The site on this target, an HTH GntR-type domain-containing protein from Bacillales, mixes hydrophobic side chains with charged residues and exposed backbone groups. A binder has to shield the greasy parts from water while finding partners for any polar groups it buries. The candidate here was a 69-residue minibinder. All structures and outcomes below came from computation, so they are plausible predictions that no experiment has checked.

Target sequence: MVQGLKFTQPLYQQIYDIIKKSILSGQLKPGEKVNVSHLAEKYNISRTPLREALRQLQIEGLLVQDQLGLSIVILDETDFKDLYETRIMLEPQIMGLVLKAITEEQLNCIEEILERAEDAFLEGNHLLLLEWNAKFHDRLLDASPNRRAVHLLKQVRSFLLLYRANILKNNEHNREILKEHSQILHALKARDEIAVYQSAANHLRNDLERGMNMICE

Starting binder sequence: GKKLPTPAEYIEELRKFVKKNYEERRAELLKELEEAGPEDKEKVRAKIKKAKEIFDREMQILKDGKFSP

Predicted complex (target, then binder):
């Protein structure tokens, strides 16, 4: 049996992951035209699984088709606002499910993540701060029993990472974010459903405002 | 609407921010070193060394493109 029933990750999925990472890192630039032959040569992969990976990226909106061909998506301020509004519609509700399902062990882990983020902020370790802030959100979502919602939200968040919208270059904003994360943790520890919803929604609305202000500058 | 900065533009802005913050922190620590009493100077030198290590690591991460989701 040639390749058929091996339990290795499908080649198509591996190619998809590689190309998506290249888009998100900026190695494949927004607006860049997709050349299948060039990409196949660049990544040393065959054209058939590459075309399948590219089709999946197009379905997800990372690639767009126009009359000149297929290209890497260019997001604008409207897309940024729409992505945050999608998070605001879903994440605060999902935090209510997190509240009901989250264990004391998971809460302790998230508390440690916040403490390490605060330490990184105080040391001026900006990249570590951003890493711990991302882990804070990842661990909260991972505690949700609604796996379908988590997967959708991770896709939305991956669009925001395309433009590094979650990377904040302002120490006052970083201080505000840490305080907002602390408010979410406090509401979770108090098992206060209303406070969890409100603190999560406020955090996301503040992130939208902070990001929009930076775009408009 | 306005186009968002590309990933490369964000990385470049982040490099500038990291560099500016390090230069400011280093200046603060050198002033602290100058003002420190003899028994505190070694503690301040340790802070300067740590700040440099963090800066070098951050600049290397941004140069290699390893900073990604």
């Amino acid at each position: 049996m040639v390749q058929g029933l091996k339990f290795t990750q499908p080649l198509y999925q591996q190619i998809y992951d590689i190309i998506k990472k290249s888009i998100l890192s900026g190695q494949l630039k927004p607006g860049e035209k997709v050349n299948v032959s060039h990409l196949a040569e660049k990544y040393n992969i065959s054209r058939t699984p590459l075309r399948e990976a590219l089709r999946q990226l197009q379905i997800e909106g990372l690639l767009v088709q126009d009359q000149l061909g297929l290209s890497i998506v260019i997001l604008d301020e409207t897309d940024f606002k729409d992505l945050y509004e999608t998070r605001i519609m879903l994440e605060p509700q999902i935090m209510g499910l997190v509240l009901k399902a989250i264990t004391e062990e998971q809460l302790n882990c998230i508390e440690e993540i916040l403490e390490r983020a605060e330490d990184a902020f105080l040391e001026g370790n900006h990249l570590l701060l951003l890493e711990w802030n991302a882990k804070f959100h990842d661990r909260l979502l991972d505690a949700s029993p609604n796996r379908r919602a988590v997967h959708l939200l991770k896709q939305v968040r991956s669009f925001l990472l395309l433009y590094r919208a979650n990377i904040l270059k302002n120490n006052e904003h970083n201080r505000e974010i840490l305080k907002e994360h602390s408010q979410i943790l406090h509401a979770l520890k108090a098992r206060d459903e209303i406070a969890v919803y409100q603190s999560a929604a406020n955090h996301l609305r503040n992130d939208l405002e902070r990001g929009m202000n930076m775009i408009c500058e | 609407g306005k186009k968002l900065p590309t990933p490369a533009e964000y990385i470049e802005e982040l490099r500038k921010f990291v560099k500016k913050n390090y230069e400011e922190r280093r200046a603060e620590l050198l002033k602290e070193l100058e003002e420190a009493g003899p028994e505190d100077k070694e503690k301040v030198r340790a802070k300067i060394k740590k700040a440099k290590e963090i800066f070098d690591r951050e600049m290397q991460i941004l140069k290699d493109g390893k900073f990604s989701p």

In the starting model, the binder's N-terminal loop ran alongside target L75 to E77, making backbone hydrogen bonds there. Its two helices and C-terminal loop gathered around target H126 and L127, and helix 1 also reached the stretch from target Y163 to N171. Each trial mutated the parent, meaning the best design up to that point.

Trial 1, P5→L in the N-terminal loop, left predicted affinity about where it was. The proline had only grazed target Y163, and the leucine found no lasting partner. Binder L4 lost its backbone hydrogen bond to target L75, and binder P69 came away from target L161, with no evident net cost. The starting design remained the parent.

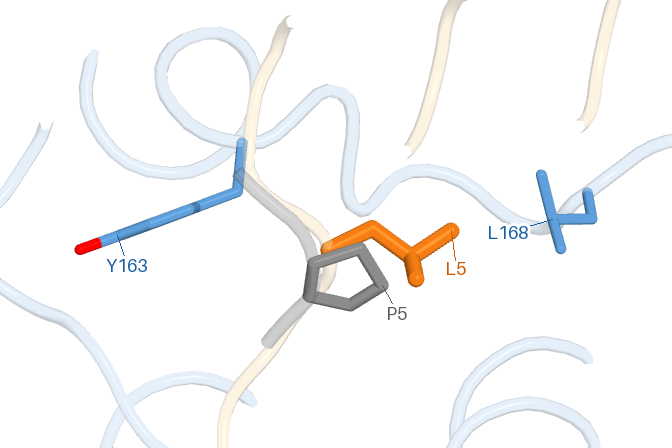
P5→L near target Y163 and L168, with the old side chain in gray, the new one in orange and target residues in blue. Dashes in these pictures mark polar contacts in a single prediction; the description keeps to bonds found in a majority of the models.

Trial 2 made K3→S in the same loop and was predicted to bind about as well as the parent. The lysine had rested against target I74, whereas the short serine only brushed I74, L75 and D76. This suggested that neither the lysine's length nor its charge contributed much. The mutation was not kept.

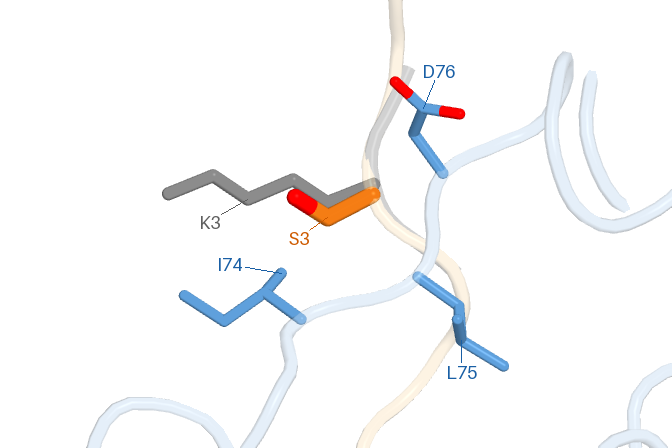
K3→S beside target I74, L75 and D76.

In trial 3, F17→N in helix 1 lowered predicted affinity. The phenylalanine had lain against target H126 and K169, and with asparagine the model could not place the binder reliably. An aromatic ring offers a broad face to a histidine ring or to the hydrocarbon part of a lysine. A small polar amide probably could not cover the same surface, and F17 stayed.

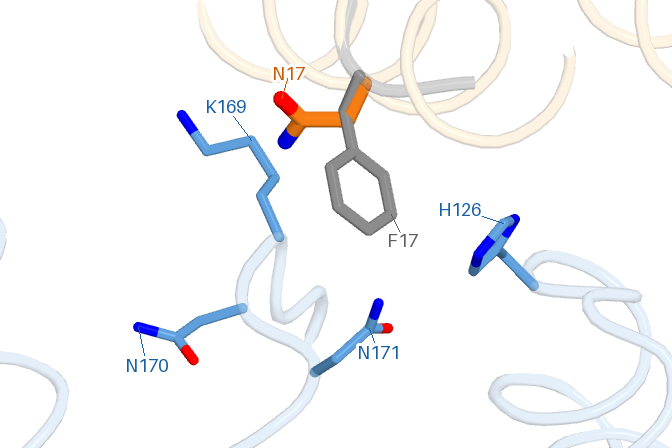
F17→N laid onto the parent's pose, with target H126, K169, N170 and N171.

Trial 4, I61→M in helix 2, was expected to give a weaker binder. The isoleucine had been one of several nonpolar side chains around target L127, and the variant's binding geometry was uncertain. Methionine is also hydrophobic, so greasiness alone did not seem sufficient. The compact, branched isoleucine may have fitted the leucine better than a longer, more flexible chain could, and it was retained.

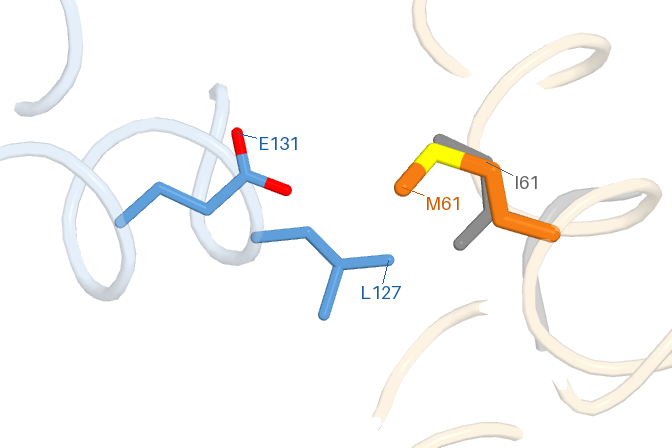
I61→M near target L127 and E131.

With L4→E in the N-terminal loop, trial 5 was predicted to bind more weakly. The leucine had nestled among target L75, D76, F80, Y163 and I215, while its backbone hydrogen-bonded to L75. No dependable arrangement emerged for the variant. A carboxylate is costly to strip of water in such nonpolar surroundings, and the negative charge of D76 may have added repulsion. The parent kept L4.

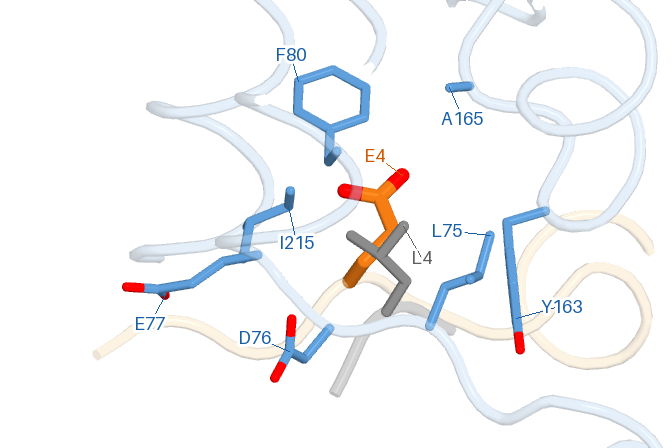
L4→E laid onto the parent's pose, among target L75, D76, E77, F80, Y163, A165 and I215.

Trial 6 introduced I54→K in helix 2, and predicted affinity fell. The isoleucine had leaned on target E123 and N125. Lysine could in principle pair with that glutamate, but the model settled on no trustworthy complex. Binder K50 already formed a salt bridge with E123, so a further positive charge may have added little while giving up a firm nonpolar contact. I54 was left in place.

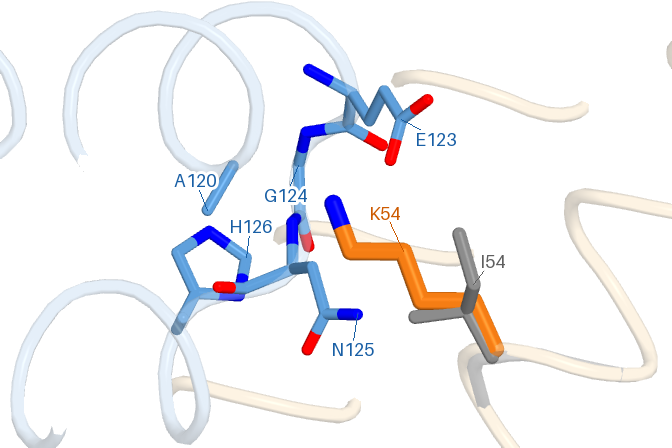
I54→K laid onto the parent's pose, with target A120, E123, G124, N125 and H126.

Trial 7, P7→F at the start of helix 1, made no appreciable difference to predicted binding. The proline had touched target G26 and P30. The phenylalanine kept G26 and exchanged P30 for S25, while binder K2 gained contact with target C216. The larger ring seemed to trade one patch of surface for another, and it was not adopted.

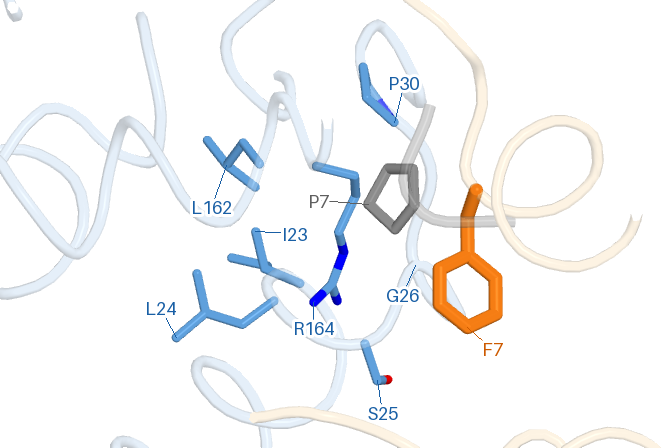
P7→F with target I23 to G26, P30, L162 and R164.

In trial 8, E58→T in helix 2 was expected to hurt binding. The glutamate had lain against target N125 and L127 and hydrogen-bonded to the backbone of H126 and L127. The threonine variant could not be positioned with confidence. Backbone NH groups near the start of a helix are good partners for a carboxylate, and threonine, shorter and uncharged, probably could not reach them in the same way. E58 was retained.

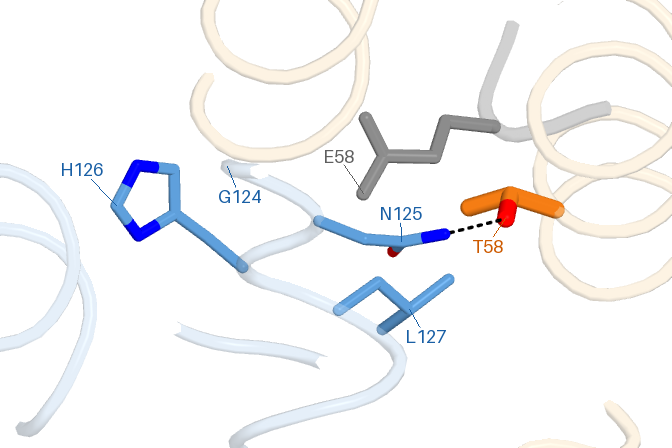
E58→T beside target G124, N125, H126 and L127.

Trial 9 tested P7→M, and the model scored it about level with the parent. In place of the proline's contacts with target G26 and P30, methionine touched S25, G26 and R164. As with phenylalanine, extra reach brought new neighbours but gave up P30, with no predicted gain. The starting design was still the parent.

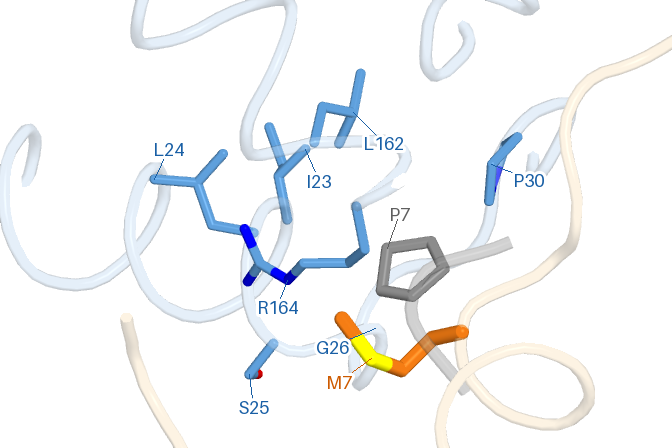
P7→M with target I23 to G26, P30, L162 and R164.

Trial 10, V18→I in helix 1, was predicted to bind more tightly. The valine had hardly reached target H126, while the isoleucine sat properly against it. Binder S68 also picked up a contact with target K21. Isoleucine keeps valine's branching and adds one carbon, which plausibly closed a small gap beside the histidine ring. This variant became the parent.

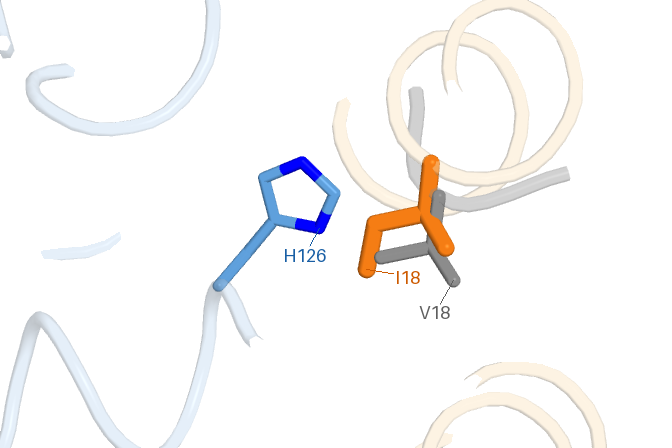
V18→I next to target H126.

Predicted affinity rose with T6→G, made in trial 11 in the loop just before helix 1. The threonine had no persistent contact with the target, and the glycine only skimmed target P30. The larger changes were nearby, where binder P7 met target L24, binder I11 met target S25, and binder L14 met target A165. Glycine allows backbone angles that other residues disfavor, so it may have let helix 1 settle more closely. The new parent carried both V18→I and T6→G.

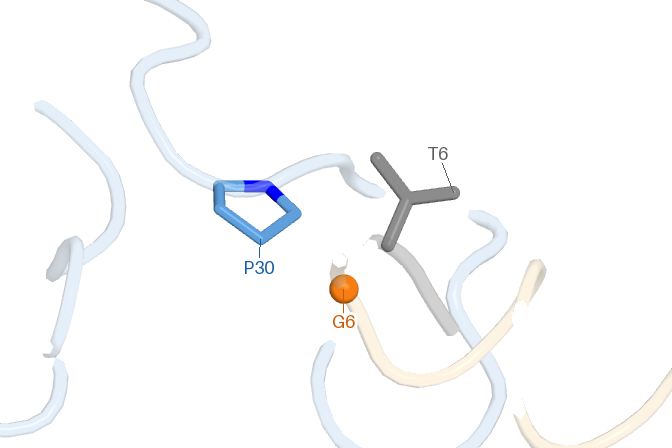
T6→G near target P30.

Trial 12, E58→A, was expected to be a much weaker binder. In this parent the helix 2 glutamate touched target N125, H126 and L127, hydrogen-bonding to the backbone of the latter two and to the H126 side chain. Alanine can make none of those side-chain hydrogen bonds, and the complex could no longer be modelled reliably. Since alanine suits helices well, the likelier cause was the missing carboxylate, as with threonine. The mutation was discarded.

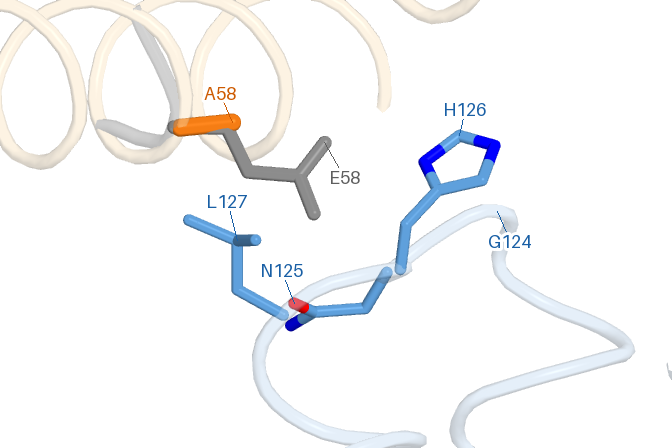
E58→A laid onto the parent's pose, with target G124, N125, H126 and L127.

In trial 13, R25→H in helix 1 scored below the parent in predicted binding. The arginine had hydrogen-bonded to the backbone of target L122 and lain along E123. Histidine held no consistent contact, and binder L14 also lost touch with target A165. Arginine's long, positive side chain suits a backbone carbonyl beside an acidic residue, and histidine was probably too short to take its place. R25 stayed.

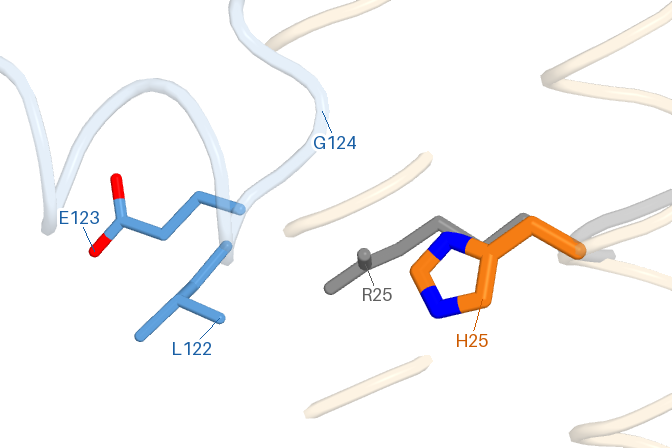
R25→H near target L122, E123 and G124.

Trial 14 applied P5→L to the current parent, and predicted affinity rose sharply. Where the proline had just grazed target Y163, the leucine lay against A165 and made a backbone hydrogen bond to N166. The binder shifted on the target, bringing its L4 against N166 and its Y10 against R164 and A165. In exchange it gave up the backbone hydrogen bonds from its K2 and L4 to target E77 and L75, along with the contact between its K3 and target I74.

Replacing proline frees a backbone NH and loosens the chain, which may have allowed this new seating. The same mutation had been neutral in trial 1, so its value evidently depended on the mutations acquired since. Neighbouring G6 was the more natural explanation, but no variant separated its role from that of I18. P5→L joined both in the parent.

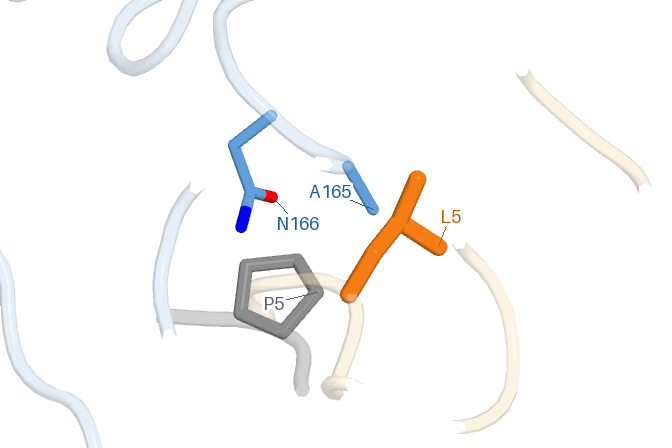
P5→L with target A165 and N166.

Trial 15, P7→Y, was predicted to bind far more weakly. In the shifted parent, the proline at the head of helix 1 sat against target P30 and L162, whereas tyrosine touched only S25. Binder A8, L14 and F17 lost their contacts with target G26, L130 and L168, respectively. New contacts from binder F17 to target H126, N21 to target N171 and P69 to target R164 did not appear to compensate. Phenylalanine and methionine had been tolerated before the shift, so the new seating may have left less room for bulk, although an effect of tyrosine's hydroxyl could not be excluded. P7 was kept.

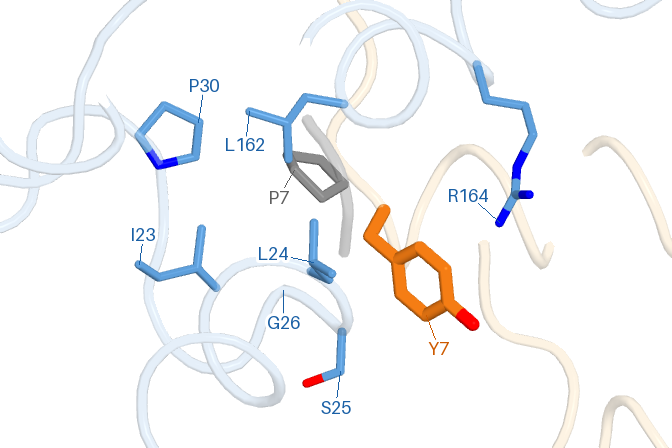
P7→Y with target I23 to G26, P30, L162 and R164.

Trial 16 placed P69→L at the C-terminus, and expected binding was essentially unchanged. Both residues touched target E131 and made a backbone hydrogen bond to R164, and leucine additionally reached A134. That extra contact at the mobile end of a chain was perhaps too marginal to matter. The parent stayed as it was.

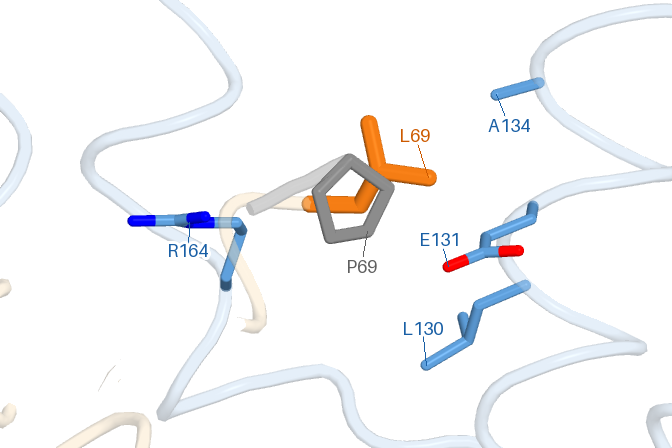
P69→L with target L130, E131, A134 and R164.

With E13→D in helix 1, trial 17 showed a steep fall in predicted affinity. The glutamate had only brushed target A165 and L168, while the aspartate lay against K169 and formed a salt bridge with it. The binder moved, gaining contacts from its L14, F17 and K50 to target L168, H126 and E123, respectively. It also lost those from its L5, P7 and Y10 to target A165, P30 and R164. The salt bridge may have come at the cost of the close seating of the N-terminal region, and aspartate also favors helices less than glutamate does. The mutation was not carried forward.

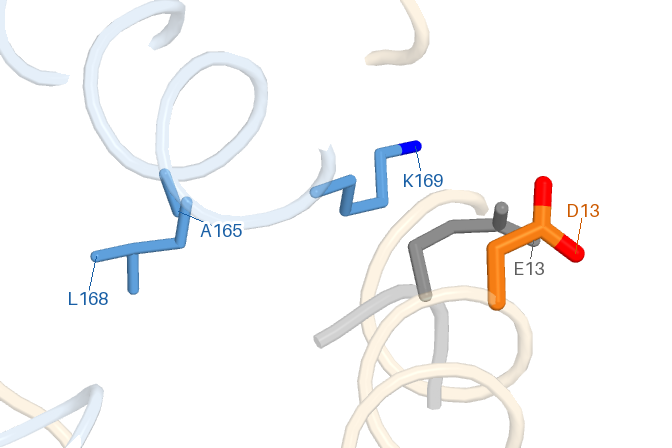
E13→D near target A165, L168 and K169.

The best design overall was that of trial 14, the starting binder with P5→L + T6→G + V18→I. It was predicted to bind far more tightly than the start, and its interface was modelled with confidence.

Final binder sequence: GKKLLGPAEYIEELRKFIKKNYEERRAELLKELEEAGPEDKEKVRAKIKKAKEIFDREMQILKDGKFSP

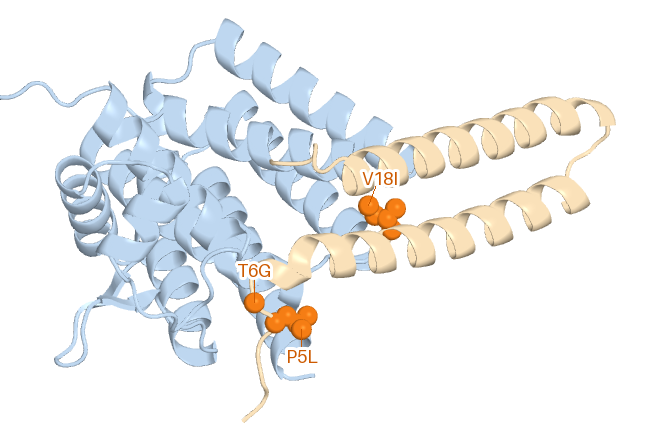
The whole final complex, with the target in pale blue, the binder in pale orange and the side chains that differ from the start as orange spheres.

The predictions favor a binder that surrounds target H126 and L127 with well-fitted nonpolar side chains and satisfies the backbone beside them. That means an aromatic ring at binder position 17, which ended up against target L168 to N170, isoleucine at 18 and 61, and a glutamate at 58 for the backbone hydrogen bonds. Binder L14, L62 and F67 completed the cover over L127, though they were never varied. Around target L122 to N125, the model prefers a long arginine at binder position 25 and a nonpolar isoleucine at 54.

At the N-terminal end, the predictions favor leucine at 4 for the hydrophobic patch around target L75, Y163 and I215. They also favor leucine at 5 against target A165, in a design with G6 and I18, and a compact proline at 7 against target P30 and L162. Positions 3 and 69 tolerated the substitutions tried. The model argues against charge at 4 or 54, a small polar residue at 17, methionine at 61, shorter side chains at 25 or 58, and, in the final seating, tyrosine at 7 or aspartate at 13, even though that aspartate offers a salt bridge.